Side-chain changes in a minibinder against a DUF433 protein

The target was a bacterial DUF433 domain-containing protein with this sequence: MENQLIVRDPEILSGIPVFKETRVLVKNLVDYLEVGDSLEEFLDDFPTVQKEKVVEFLNLSIKCYLSHDYESAAR

The starting minibinder, the first baseline, had this sequence: SLLLNDSPRARRFQIKMAKAFLDTLDAFAEGGGKKSFEEVYADFKKKARPILKEFGIEFVEEDLSGLRDFMRDYVEDFKAAQ

Predicted complex (target, then binder):
Amino acid sequence: MENQLIVRDPEILSGIPVFKETRVLVKNLVDYLEVGDSLEEFLDDFPTVQKEKVVEFLNLSIKCYLSHDYESAAR
Amino acid sequence: SLLLNDSPRARRFQIKMAKAFLDTLDAFAEGGGKKSFEEVYADFKKKARPILKEFGIEFVEEDLSGLRDFMRDYVEDFKAAQ
Repeated sequence: MENQLIVRDPEILSGIPVFKETRVLVKNLVDYLEVGDSLEEFLDDFPTVQKEKVVEFLNLSIKCYLSHDYESAAR
Repeated sequence: SLLLNDSPRARRFQIKMAKAFLDTLDAFAEGGGKKSFEEVYADFKKKARPILKEFGIEFVEEDLSGLRDFMRDYVEDFKAAQ
């Protein structure tokens, strides 16, 4: 519970998920990446966001992808 | 390291999963936070299944445990702040 990557605070932007200790929407990250902007461009525009937090968030789904690749490689 | 750097395909997968996750949390919050964690996670899985199918990935519950645990914490924090 403590040290979450992403928090929701009803007093911040009506409780929309933000990166911890910032007012930066997690959705902003996804929107940047969807249009082809780099992670570095996002971090330049939102300097209060720590790169490590973004990587941890994006990697939450990594096991699905790597399990698929791992199984293929094992053949 | 970041899956985004492995390939355009891996990038698309990671982005689509993140968007499905956030859309689920947004809907939960806009609905007043009344759904249980189990219902919210079921909603997420409904969005995630077509993504996994698009990428030819078998649905394995254990592989989603990081997202599930994060979502549980989010829902619990939301309800505690009510």

All structures and binding effects were computed rather than measured, and may be mistaken.

The first variant was D63L, in helix 3 of the binder, where the aspartate lay against target K63 and C64 and hydrogen-bonded to S67. It was predicted to be a strongly affinity-reducing change. The variant could not be placed reliably on the target. Leucine cannot form the side-chain bond to S67, which may explain the loss, and D63 stayed.

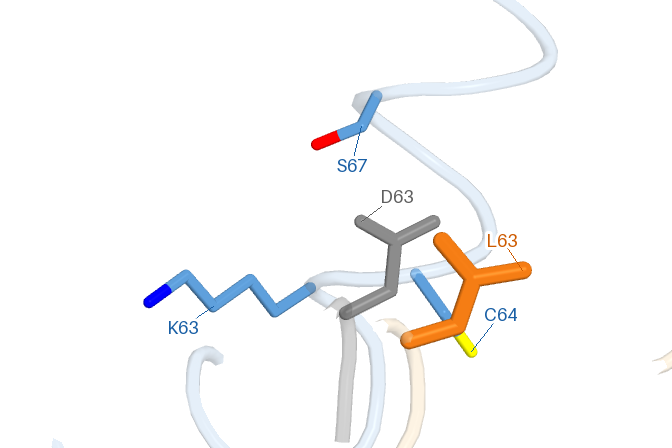
D63L is shown by target K63, C64 and S67, with the old side chain gray, the new one orange and target residues blue. Throughout, dashed lines are the polar contacts of just the one model drawn; a bond that most other predictions lack is treated as absent in the text.

The binder was next altered by I15V in helix 1, where the isoleucine touched target L33 and E34. Its modelled grip stayed about as it was. Valine reached the same residues, apparently enough even though binder L4 and R11 lost contacts. The baseline kept I15.

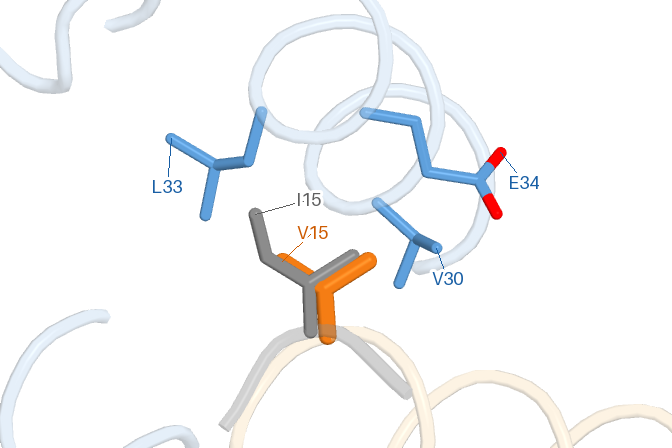
I15V is shown with target V30, L33 and E34.

A81I replaced a helix 3 alanine that had no lasting contact with the target. With it, the predicted hold was essentially unchanged. Isoleucine reached target P10, but a contact so near the binder's end seemed to add little, and it was not adopted.

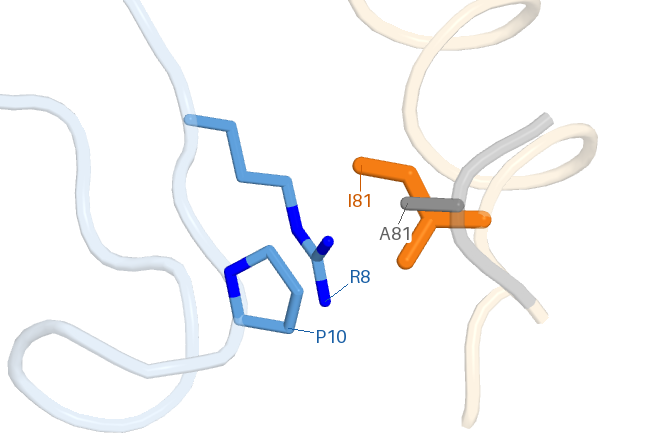
A81I is shown with target R8 and P10.

L64F enlarged a helix 3 residue that rested on target C64. The change hurt predicted binding and was dropped. No dependable bound arrangement emerged, so the cause was uncertain, though a rigid ring may not have fitted the leucine's space.

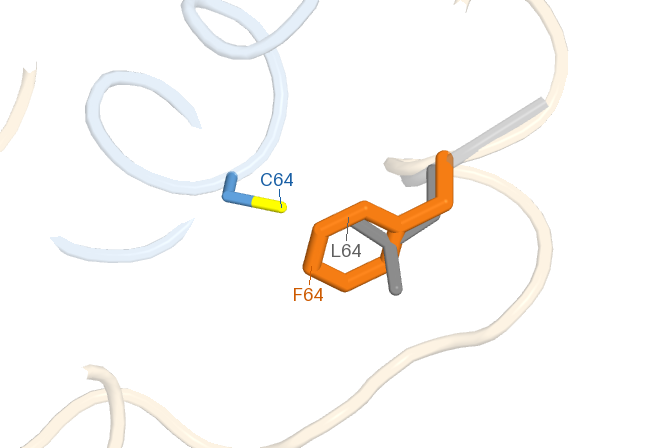
L64F, overlaid on the baseline's pose, is shown with target C64.

G66D gave a side chain to a helix 3 position that only grazed target L60. The binder was predicted to be neither much tighter nor much looser. Aspartate touched target L60 and formed a salt bridge with K63, while binder L4 and R11 lost contacts with target L33. Gains and losses perhaps cancelled, and glycine remained.

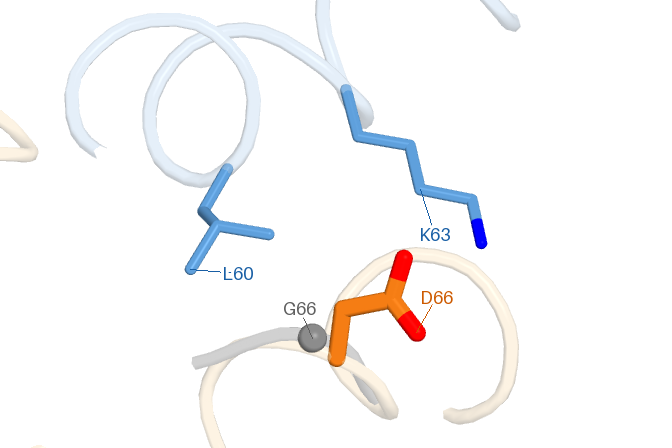
G66D is shown with target L60 and K63.

L22V shortened a helix 1 side chain that lay against target V26, V30 and F57. In the modelled complex it was an affinity-enhancing change, and the variant became the baseline. Valine kept only V26 of those partners, and the binder shifted, bringing its F13 onto target I62 while its L2, L3 and L4 lost contacts. The smaller residue may have let the helix settle better, though the contacts alone did not explain the gain.

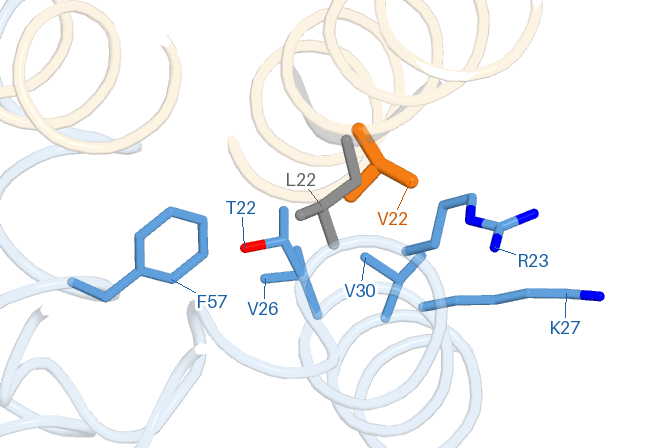
L22V is shown with target V26, K27, V30 and F57.

On this baseline, the binder was altered by A10W, at a helix 1 alanine touching target Y65. Its predicted grip loosened. Tryptophan still met Y65, but the binder moved, and its L52 and I57 came off target C64. The bulky ring probably disturbed the seating, and alanine was retained.

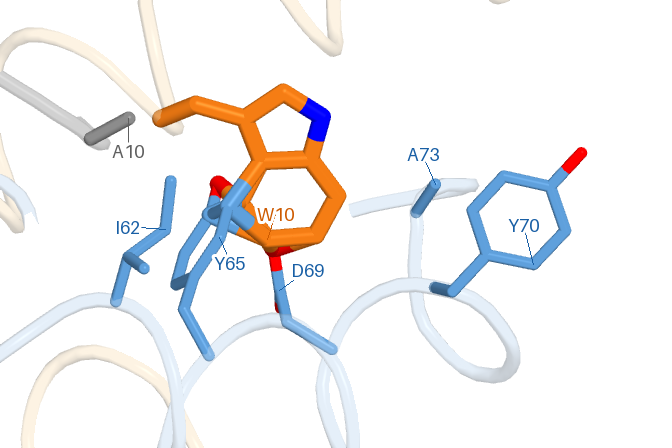
A10W is shown with target I62, Y65, D69 and Y70.

E58F changed a binder loop residue that had no regular partner on the target. With it, the computed hold weakened. Phenylalanine lay against target H68 and made a backbone hydrogen bond to it, but the binder shifted, parting its F13 from target I62 and its L52 from target C64. The rearrangement seemed to cost more than the new contacts returned, and E58 stayed.

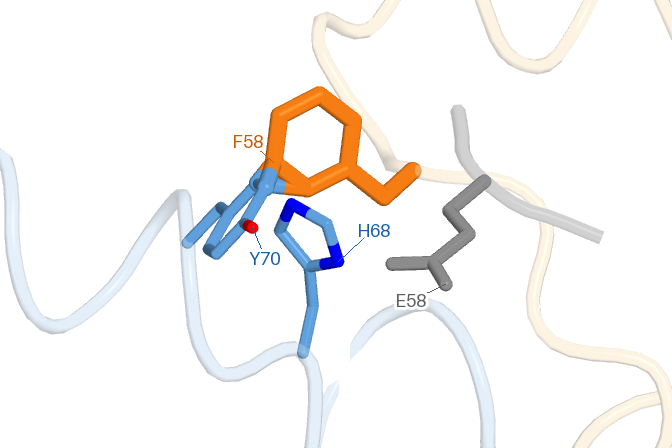
E58F is shown with target H68 and Y70.

A10K returned to the binder alanine beside target Y65. The change was about neutral for predicted binding and was not kept. Lysine touched Y65 and formed a salt bridge with target D69, while binder F13 lost target C64. A flexible chain could presumably adapt where tryptophan could not, and salt bridges exposed to water often add little.

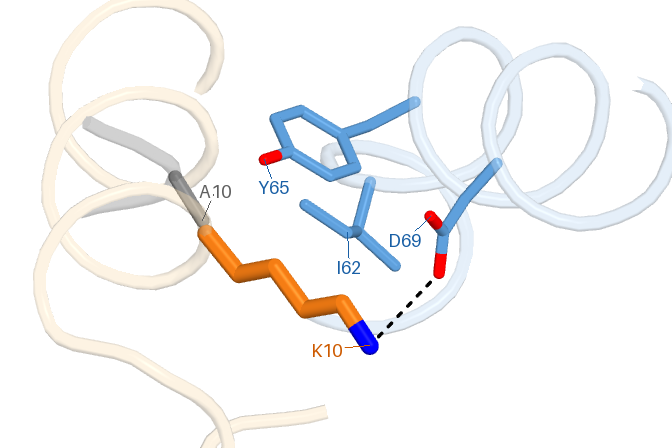
A10K is shown with target I62, Y65 and D69.

I15R put a charged residue in place of the helix 1 isoleucine that met target L33 and E34. It was expected to make a far looser binder than the baseline and was rejected. The complex was too uncertain for contacts to be read. Since valine had been tolerated, the site probably suited a compact nonpolar group, despite the acidic E34 nearby.

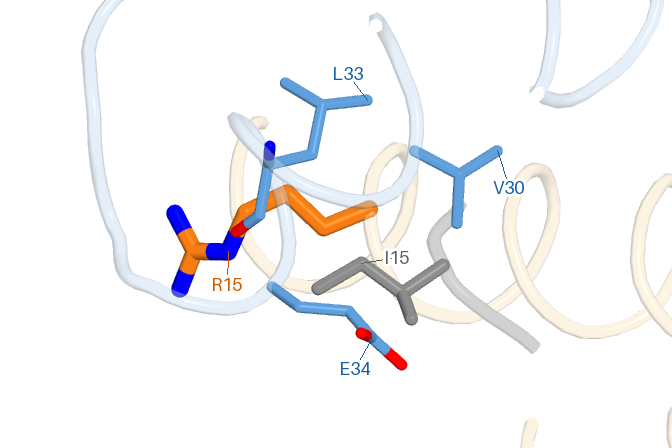
I15R is shown with target V30, L33 and E34.

R9M removed the charge from a helix 1 residue leaning on target Y65. It was computed to be a roughly affinity-neutral change. Methionine leaned on the same ring, suggesting that the contact needed a long side chain more than a charge. Arginine was left in place.

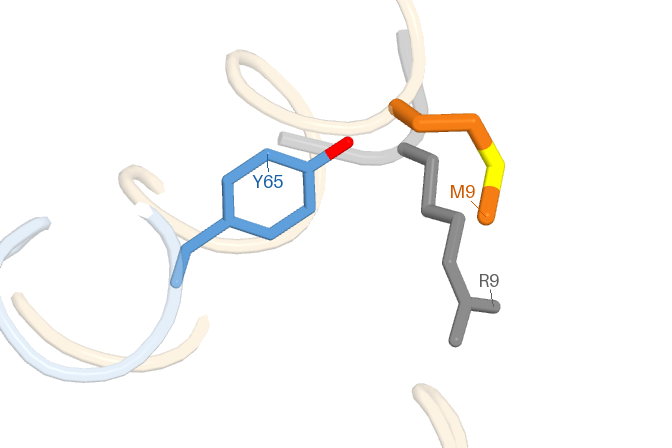
R9M is shown with target Y65.

The binder was then altered by D26I, at a helix 1 aspartate with no persistent target contact. Its modelled grip tightened, and D26I joined L22V in the baseline. Isoleucine reached target I16 and K27, while binder V22 gained target F57 and binder Q14 settled against target L58. The likely benefit was a longer nonpolar face, which could cover both I16 and the hydrocarbon stem of K27.

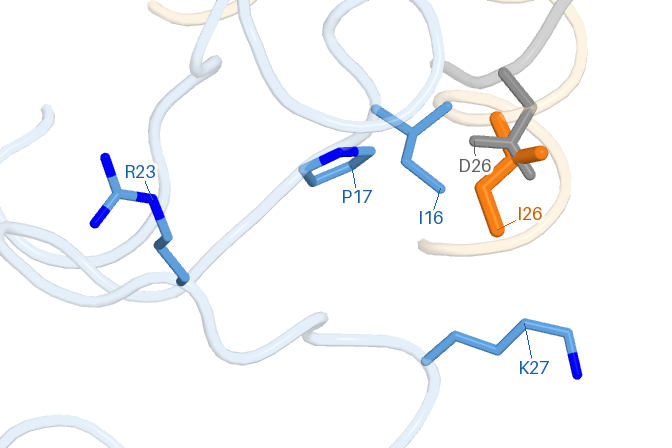
D26I is shown with target I16, P17, R23 and K27.

Y74F removed the hydroxyl from a helix 3 tyrosine that lay against target R8 and P17 and hydrogen-bonded to the backbone of G15. With it, the predicted hold loosened greatly. Phenylalanine still touched R8 and P17, as well as target V7, but the bond was gone. Because the ring contacts survived, the hydroxyl was probably what mattered, and tyrosine stayed.

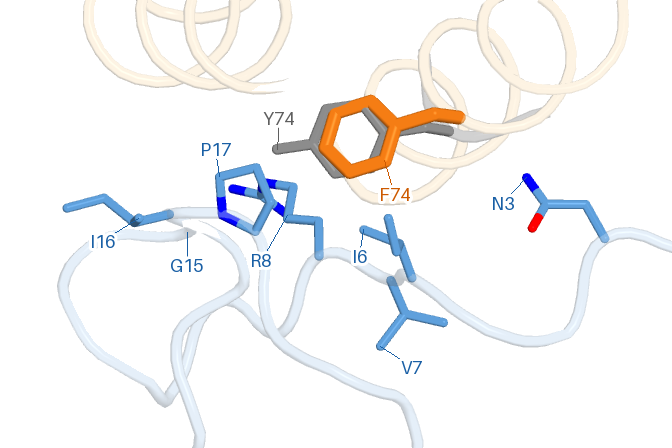
Y74F is shown with target V7, R8, G15 and P17.

L52M exchanged a helix 2 leucine that touched target C64. The change hurt modelled binding and was discarded. Methionine also reached C64, although binder Q14 no longer nestled against target L58. The contacts gave little explanation, but branched leucine may have filled the space more snugly.

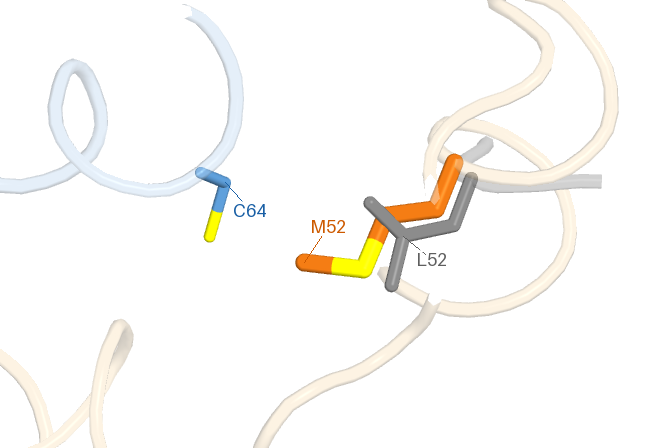
L52M is shown with target C64.

S7W placed a large ring at a binder loop position that just brushed target Y65. It left the binder, by prediction, about as tight as the baseline. Tryptophan found no stable partner and perhaps faced solvent, while binder G56 gained a backbone hydrogen bond to target H68. Serine was kept.

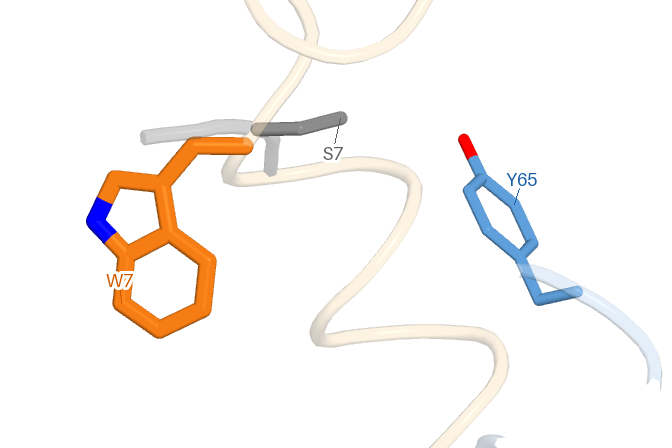
S7W is shown with target Y65.

F70M replaced a helix 3 ring that sat on target L5 and L60. It was predicted to be an affinity-enhancing change and was carried forward. Methionine kept target L5 and traded L60 for I6 and F57. Its slimmer, flexible chain probably followed this nonpolar surface better than a flat ring did.

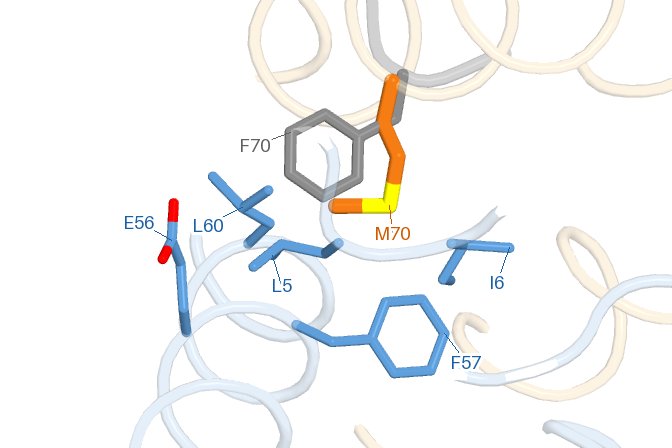
F70M is shown with target L5, I6, F57 and L60.

L2F changed a leucine in the binder's opening loop that scarcely reached target N59. The computed grip remained much the same. Phenylalanine met target L39 and V55 and made a backbone hydrogen bond to N59, but ordering a mobile tail may have offset these gains. The change was not taken up.

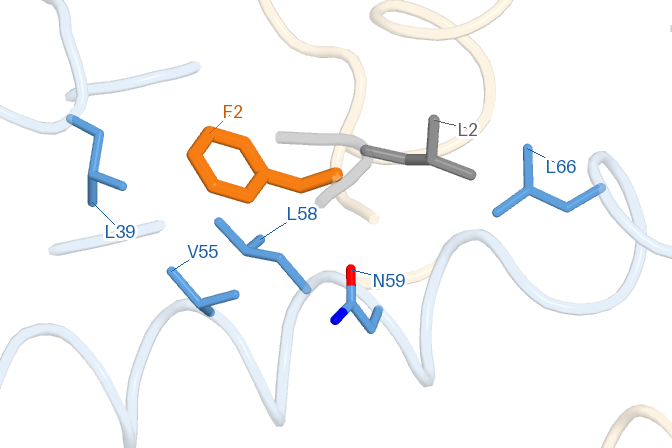
L2F is shown with target L39, V55 and N59.

The best design overall carried L22V/D26I/F70M and was predicted to bind far better than the start, with a confidently modelled interface. Its sequence was: SLLLNDSPRARRFQIKMAKAFVDTLIAFAEGGGKKSFEEVYADFKKKARPILKEFGIEFVEEDLSGLRDMMRDYVEDFKAAQ

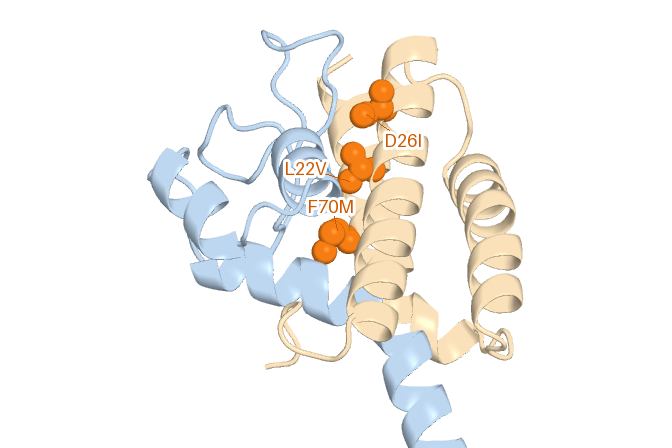
The final complex is shown with the target pale blue, the binder pale orange and the L22V/D26I/F70M side chains as orange spheres.

The predictions favored a largely nonpolar interface supported by well-placed hydrogen bonds. In binder helix 1, this meant isoleucine or valine at position 15 against target L33 and E34, valine at 22 among target V26, V30 and F57, and isoleucine at 26 against target I16 and K27. Binder F13, A18 and F21 also lined this face but were never varied. Elsewhere, the predictions favored leucines at binder positions 52 and 64 around target C64, and methionine at 70 against target L5, I6 and F57. The polar groups to preserve were binder D63, bonded to target S67, and the hydroxyl of binder Y74, bonded to the backbone of target G15.

The predictions argued against removing either of those groups, and against arginine at binder position 15, methionine at 52 and large rings at 10, 58 and 64. Added salt bridges and contacts near the binder's ends brought no clear predicted gain, so the fit of side chains along the main helical faces appeared to matter more.